User: The target is a DUF7344 domain-containing protein from Natrialbaceae: MSERFIEYDTVLDLCRNRQRRIILAVLTNQQRSVPLNDLVEAVNKHDHHREDTAGSEDEISEIGLSLYHKHIPALEEASVIAYDEHRKLVEPTERFDELEPYLSTVLEADPELESPVEL

The starting nanobody, numbered sequentially along its chain, is: EVQLVESGGGLVQPGGSLRLSCAASGVTFNYYLMGWFRQAPGKGREFVATHTITRRSSRTNYADSVKGRFTISRDNAGNSVYLQMNSLRAEDTAVYYCLFLNIYPEDDSELFYYWGQGTQVTVSS

The two are predicted to dock like this:
């Protein structure tokens, strides 16, 4: 039962997905809680790999579904956020703060992620 | 299919030098981060140095504890990255691990990462 090596593996697993890297970068740059819809907009603004123009209703809806069904659950499973479903707020946890130095190392490596990522 | 093999570790006296190598196979070396991390007994894995190649630039980064003593480099034609460690100290004793990040995976732009098996560096008088 050794947990010392898992900080980078946890961070690397969370950072595998481009949209999740954008979400994590926003959380490192912001105050504690962030509305889910603000994260959807940040992903839409900063995800440069989409072929069509950003901002279509269908694209925003797909980003929202991915956040709610894929990214929020993955981040909660790693205990780096708490999601308040009633208020639709995403809050970084103490675990997020512990992992932040490791996150910064990995996020700085992303050539397509401009730092800092602002709302 | 992807393999990272570290080599170059060993026993050295304080003030000495070692050169670590990390050879990668099964990967495309166009755009990547490769780096060195280390782990002393009973401690967490610590960042040492990274080398990142992107479409626009290349970049190195170093932990404060090794700046001026360690230099990361790569083989321009090969799949290898190196860590030149000079002025070694007892606190540099650790297992050193190579990390590779594949920056442009083909599907959904996911990053894939791989760790090497580690190479032991021991600095003692």
């Amino acid at each position: 039962m050794s947990e010392r090596f898992i900080e980078y593996d946890t961070v690397l697993d969370l950072c595998r997905n481009r949209q999740r890297r954008i979400i994590l970068a926003v959380l490192t740059n912001q105050q504690r809680s962030v509305p889910l819809n603000d994260l959807v907009e940040a992903v839409n603004k900063h995800d440069h790999h989409r072929e069509d123009t950003a901002g279509s209703e269908d694209e925003i809806s797909e980003i929202g579904l991915s956040l709610y069904h894929k990214h929020i659950p993955a981040l909660e499973e790693a205990s780096v956020i708490a999601y308040d479903e009633h208020r639709k707020l995403v809050e970084p946890t103490e675990r997020f703060d512990e992992l932040e130095p490791y996150l910064s190392t990995v996020l700085e490596a992303d050539p397509e992620l401009e730092s800092p990522v602002e709302l | 299919e992807v393999q990272l093999v570290e080599s170059g570790g060993g026993l050295v006296q304080p003030g000495g030098s070692l050169r670590l190598s990390c050879a990668a196979s099964g990967v495309t070396f166009n755009y990547y981060l490769m780096g060195w991390f280390r782990q002393a007994p009973g401690k967490g894995r610590e960042f040492v140095a990274t080398h990142t190649i992107t479409r626009r630039s290349s970049r190195t980064n170093y932990a404060d504890s090794v700046k001026g003593r360690f230099t990361i480099s790569r083989d321009n034609a090969g799949n290898s990255v190196y860590l030149q460690m000079n002025s070694l100290r007892a606190e540099d004793t650790a297992v050193y691990y190579c990390l590779f990040l594949n920056i442009y995976p083909e599907d959904d732009s996911e990053l894939f990462y791989y760790w090497g098996q580690g190479t032991q560096v021991t600095v003692s008088s």

Where does it sit?

Advisor: On a largely helical surface, where CDR3 meets the target's Leu12, Asp13, Arg16 and Arg21, and the framework covers Phe5, Tyr8 and Thr105. CDR1 and CDR2 reach target Ala109 and Pro111. All structures and outcomes here are computed, so they are likely but unverified.

User: What does T52N+S109N+F112Q do?

Advisor: Predicted binding is reduced. The binder's Thr52 (CDR2) only grazes target Ala109, as Ser109 and Phe112 (CDR3) do Arg16. With three amides there, the model finds no reliable pose, and no single change can be blamed.

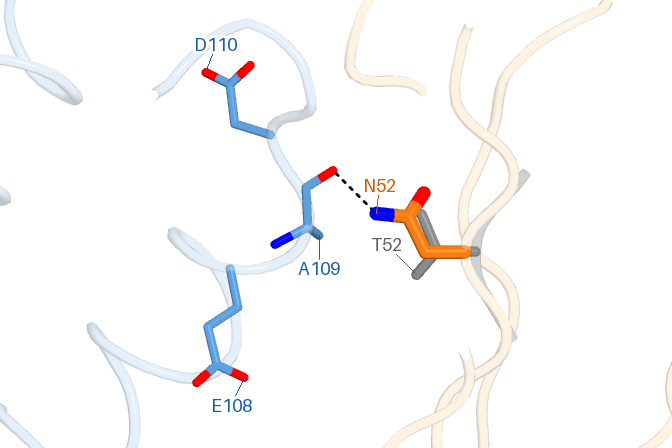
T52N near target Glu108, Ala109 and Asp110, with the old side chain gray, the new orange and the target blue. Throughout, dashed lines are the polar contacts of just the one model drawn; the discussion ignores those that don't recur across predictions.

User: And S109W?

Advisor: It is predicted to bind much better and becomes the current lead. Where serine brushed target Arg16, tryptophan packs against Arg18, His49 and Glu112, with a backbone hydrogen bond to Arg21. Its broad ring plausibly suits those long or flat side chains. The pose also shifts, bringing binder Ile103 onto target Asp110.

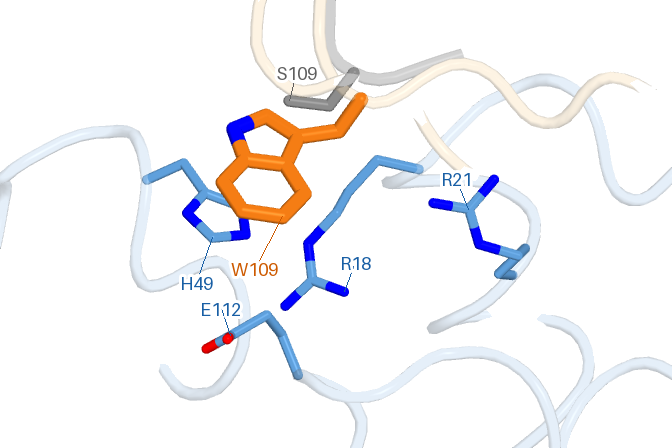
S109W with target Arg18, Arg21, His49 and Glu112.

User: What about Y113F?

Advisor: Predicted binding is sharply reduced. Tyr113 in CDR3 rests on target Leu12 and hydrogen-bonds to Asp13, while the variant has no dependable pose. Phenylalanine lacks only the hydroxyl, suggesting that this polar group matters beside the acidic residue.

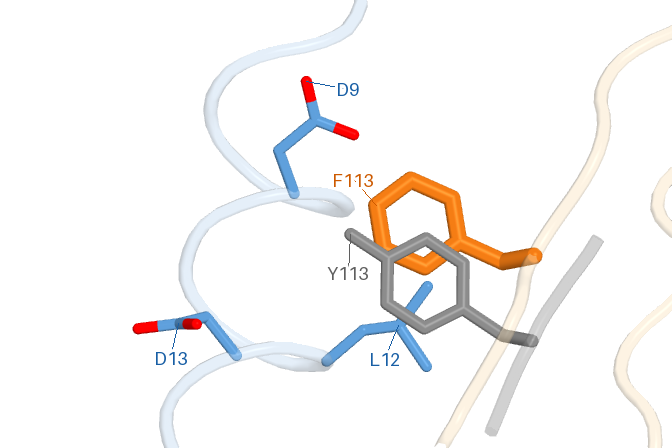
Y113F with target Asp9, Leu12 and Asp13.

User: How does W109N fare?

Advisor: It is expected to reduce affinity. Asparagine only skims target Arg16, Asn17, Arg18 and Arg21, apparently too small to replace the ring's packing in this pose.

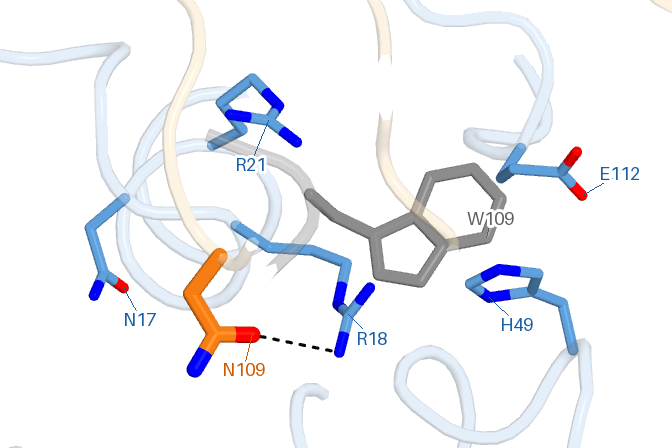
W109N with target Asn17, Arg18, Arg21, His49 and Glu112.

User: What comes of L101Y+L111Q+Y113I?

Advisor: The variant is predicted to bind far worse, with no trustworthy pose. In the lead's CDR3, Leu101 lightly touches target Leu12, Val106 and Ala109, and Leu111 packs against Cys15 and Arg16. Losing Tyr113's bond to target Asp13 could explain it, but the effects cannot be separated.

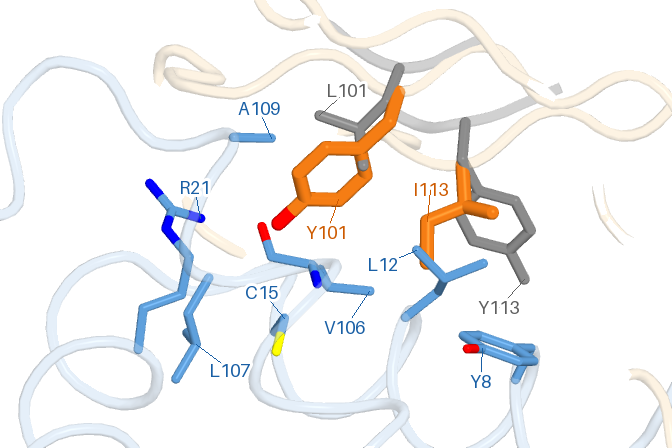
L101Y and Y113I laid onto the earlier pose, near target Tyr8, Leu12, Cys15 and Arg21.

User: And L111F?

Advisor: Predicted binding is essentially unchanged, so the lead keeps leucine. Phenylalanine retains the backbone hydrogen bond with target Arg16 and the Cys15 contact, trading Arg16 packing for Arg21, Val106, Ala109 and Asp110. Binder Ile103 loses target Asp110, which may offset the wider reach.

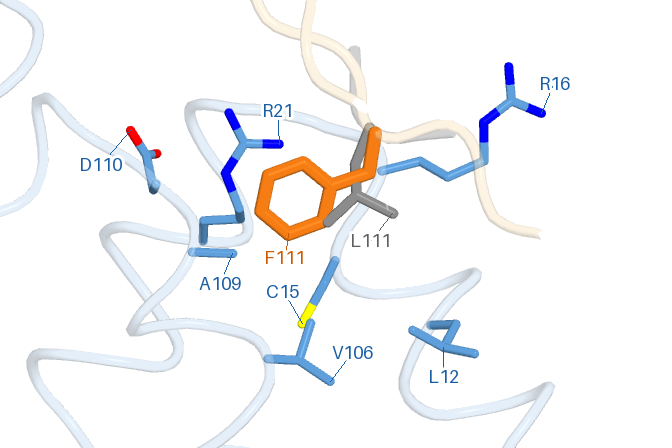
L111F with target Cys15, Arg16, Arg21, Val106, Ala109 and Asp110.

User: What does L33P+F112L+Y113V give?

Advisor: A large reduction in predicted binding. The lead's Leu33 (CDR1) lies against target Ala109, and its Phe112 against Arg16, but the variant cannot be placed with confidence. Proline may distort CDR1, and valine cannot supply Tyr113's hydroxyl.

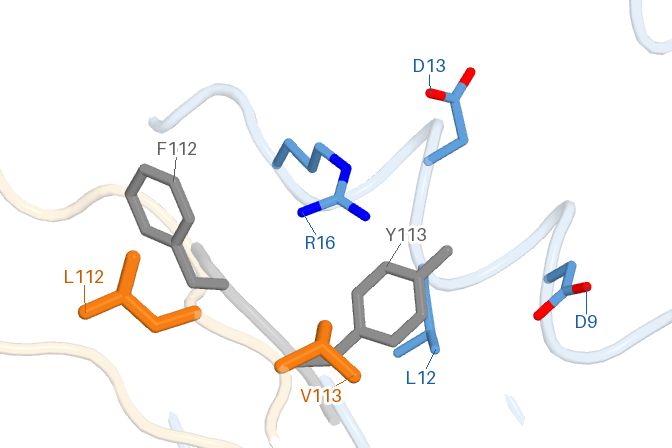
Y113V and F112L with target Asp9, Leu12, Asp13 and Arg16.

User: What about Y32N+L101F+F112Y?

Advisor: This is expected to enhance affinity, and all three changes enter the current lead. Binder Phe101 packs against target Leu12, Cys15 and Arg16, where leucine made only glancing contacts. Tyr112 keeps Arg16 and adds a hydrogen bond to Asp13, while Asn32 in CDR1 gives up tyrosine's contact with Pro111.

The pose shifts too: binder Thr52 now hydrogen-bonds to the target's Ala109 backbone, and Trp109 lets go of Arg18 and Arg21. This round cannot apportion the credit.

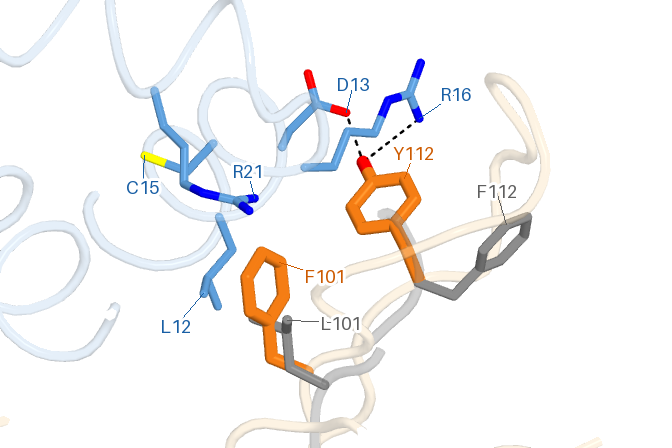
L101F and F112Y, with the old binder laid onto the new pose, near target Leu12, Asp13, Cys15 and Arg16.

User: How does I103V do?

Advisor: Predicted binding stays about the same, and isoleucine remains. This CDR3 position makes a backbone hydrogen bond to target Arg21 with either residue, so the missing carbon seems unimportant in this pose. Binder Leu33 loses its contact with target Ala109.

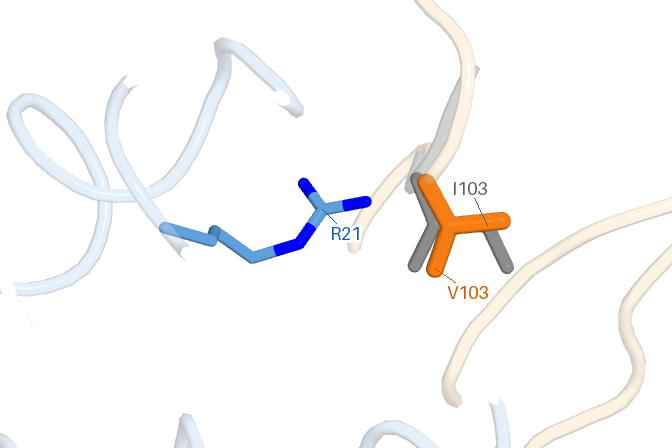
I103V beside target Arg21.

User: And S57D+I103D+Y113W?

Advisor: It is predicted to bind much worse, and no convincing pose emerges. Binder Ser57 in CDR2 sits at the edge of target Pro111 and Glu112, where aspartate might be repelled. Asp103 adds another charge, and tryptophan may crowd Tyr113's place against target Asp9 and Leu12. Any could contribute.

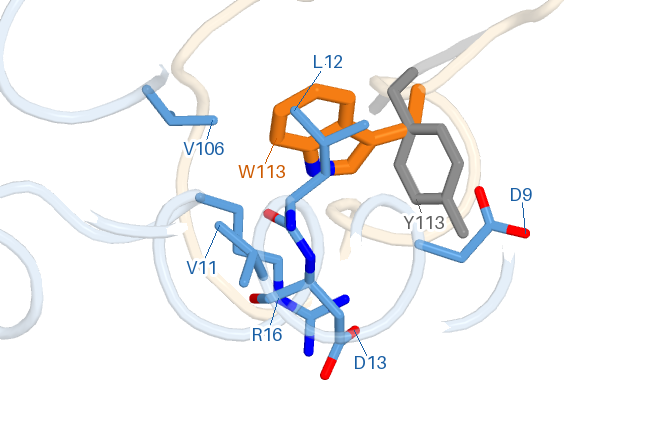
Y113W laid onto the earlier pose, near target Asp9, Leu12, Asp13 and Arg16.

User: What happens with S58V+R59N+L99G?

Advisor: Predicted binding is greatly reduced, leaving the pose uncertain. In CDR2, Ser58 merely brushes target Pro111, but Arg59 packs against it and hydrogen-bonds to the Glu108 and Asp110 backbone. Asparagine is probably too short for that, and glycine removes CDR3 Leu99's packing against target Leu12.

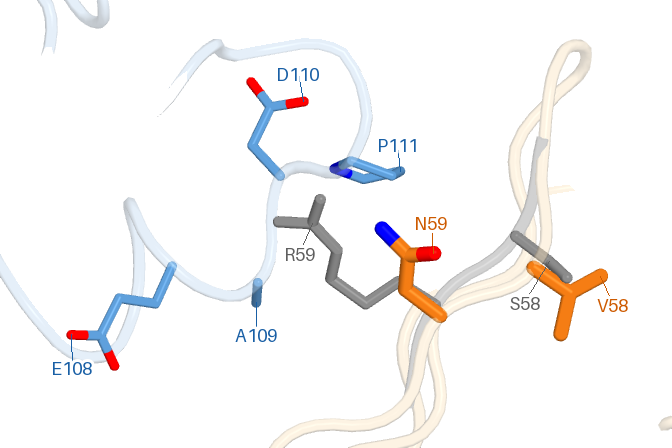
R59N and S58V with target Glu108, Ala109, Asp110 and Pro111.

User: What about S57G+R59Y+Y104I?

Advisor: These are expected to reduce affinity substantially. None of the new residues holds a steady contact, so Arg59's hydrogen bonds disappear, along with the one from CDR3 Tyr104 to target Glu112. The pose moves, and binder Thr52 loses its bond to target Ala109. The lost polar contacts probably matter collectively.

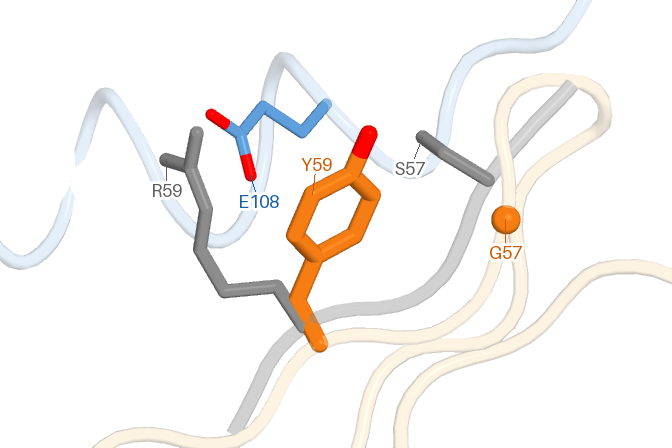
R59Y and S57G, with the old binder laid onto the new pose, near target Glu108.

User: And T52V?

Advisor: Predicted binding is strongly reduced. Valine has nearly threonine's shape and packs against target Ala109 and Pro111, but it cannot hydrogen-bond to the Ala109 backbone. That points to the hydroxyl as the important part.

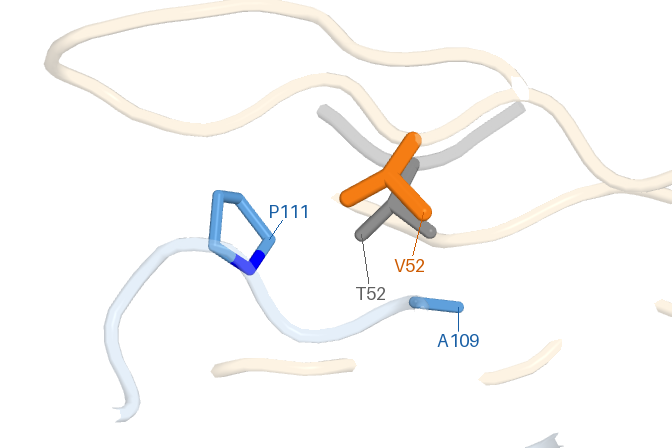
T52V with target Ala109 and Pro111.

User: What does W109G do?

Advisor: Predicted binding is improved, making this the current lead. Since the last pose shift, binder Trp109 has had no steady target contact, and glycine has none either. Its flexibility may let CDR3 settle: Ile103 now packs against target Arg21 and Asp110, and Tyr104 against Arg18. Some contacts go, including binder Asp108's salt bridge with target Lys70.

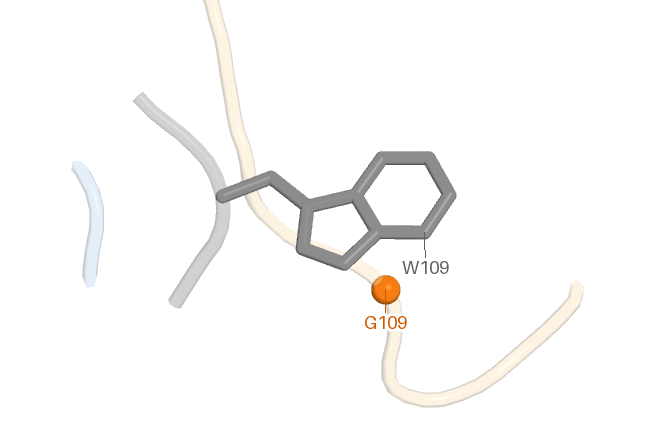
W109G, with the old binder laid onto the new pose and no target residue close enough to draw.

User: How does T52V fare in this lead?

Advisor: It is again predicted to bind far worse. The hydrogen bond to target Ala109 goes, and although binder Asp108 gains a salt bridge with target Arg50, that evidently does not compensate.

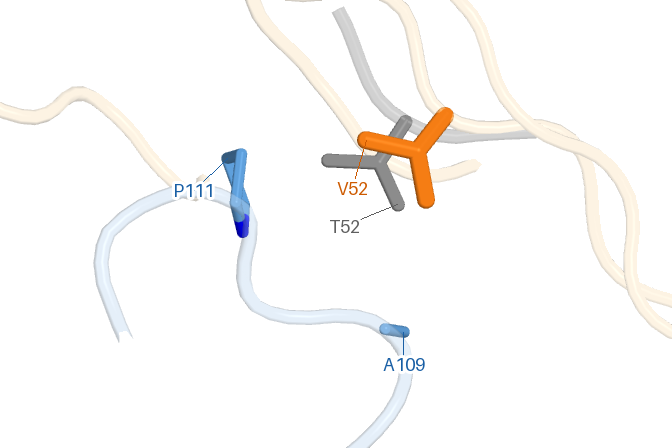
T52V beside target Ala109 and Pro111.

User: What about I53A+N102V+I103V?

Advisor: Predicted binding is reduced. Binder positions 53 (CDR2) and 102 (CDR3) have no steady contact before or after. Val103 packs against target Arg21 and Pro111, but lacks isoleucine's Asp110 contact and backbone bond to Arg21. The pose shifts, also breaking binder Thr52's hydrogen bond.

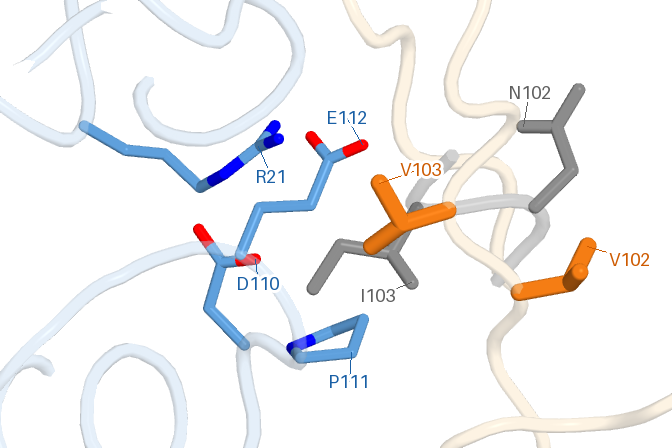
I103V and N102V with target Arg21, Asp110, Pro111 and Glu112.

User: And I103V alone in this lead?

Advisor: It is expected to reduce affinity greatly. Valine leaves target Arg21 and Asp110 for Pro111 and Glu112, and as the pose moves, binder Thr54 and Arg56 in CDR2 lose Glu112. The earlier tolerance probably reflects a lead in which isoleucine's side chain was not yet packed this way. The contacts do not explain why the triple change costs less.

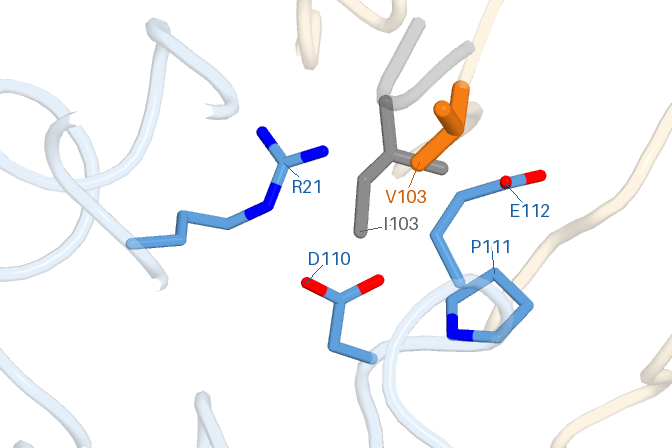
I103V with target Arg21, Asp110, Pro111 and Glu112.

User: What does F101L do?

Advisor: The variant is predicted to bind much worse. Leucine packs only against target Val106, abandoning Leu12, Cys15 and Arg16, and the shifted pose costs binder Thr52 and Thr54 their hydrogen bonds. This isolates phenylalanine's value in this lead, suggesting that its ring steadies the whole arrangement.

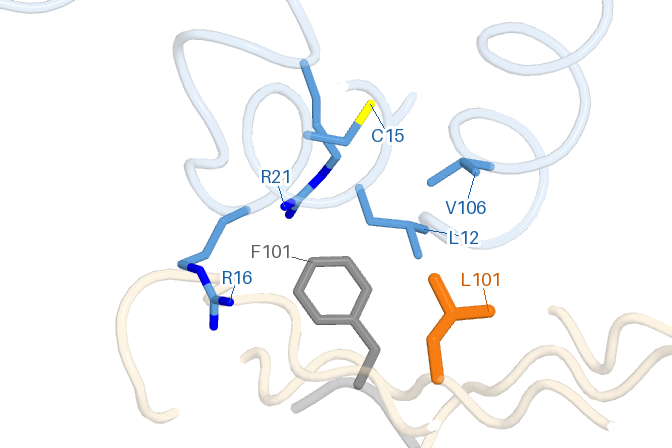
F101L with target Leu12, Cys15, Arg16, Arg21 and Val106.

User: Which design comes out best?

Advisor: The one carrying Y32N+L101F+S109G+F112Y, predicted to bind far better than the start, with a confidently modelled interface: EVQLVESGGGLVQPGGSLRLSCAASGVTFNYNLMGWFRQAPGKGREFVATHTITRRSSRTNYADSVKGRFTISRDNAGNSVYLQMNSLRAEDTAVYYCLFFNIYPEDDGELYYYWGQGTQVTVSS

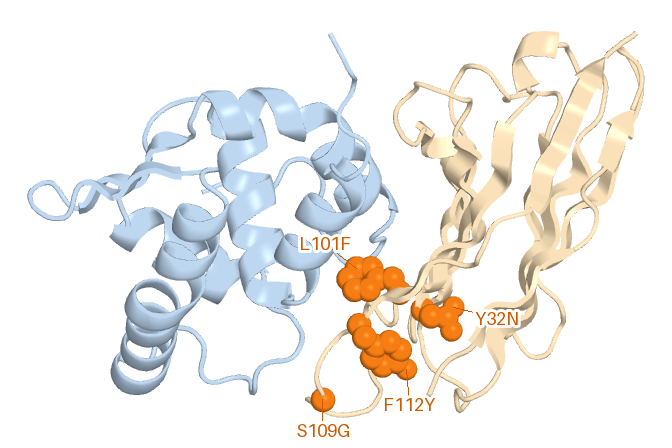
The whole final complex, with the target pale blue, the binder pale orange and the changed side chains as orange spheres.

User: So what does this target want from a binder?

Advisor: The predictions favor nonpolar packing bordered by well-placed hydrogen bonds. Around target Leu12, Cys15 and Arg16, they favor binder Phe101, with Tyr113 bonding to Asp13 and Ile103 packed against Arg21 and Asp110. Along the target's Glu108 to Glu112, they favor Thr52's hydroxyl, and probably the polar reach of Arg59 and Tyr104, though those two are changed only in combinations. Framework Phe37 and Trp115 cover target Tyr8, but go untested.

Binder position 111 accepts leucine or phenylalanine where tried. Position 109 depends on the pose, favoring tryptophan while the ring packs and glycine once it does not. The changes to avoid are removing the hydroxyl at binder position 52 or 113, and shrinking Phe101 or Ile103 once they are packed.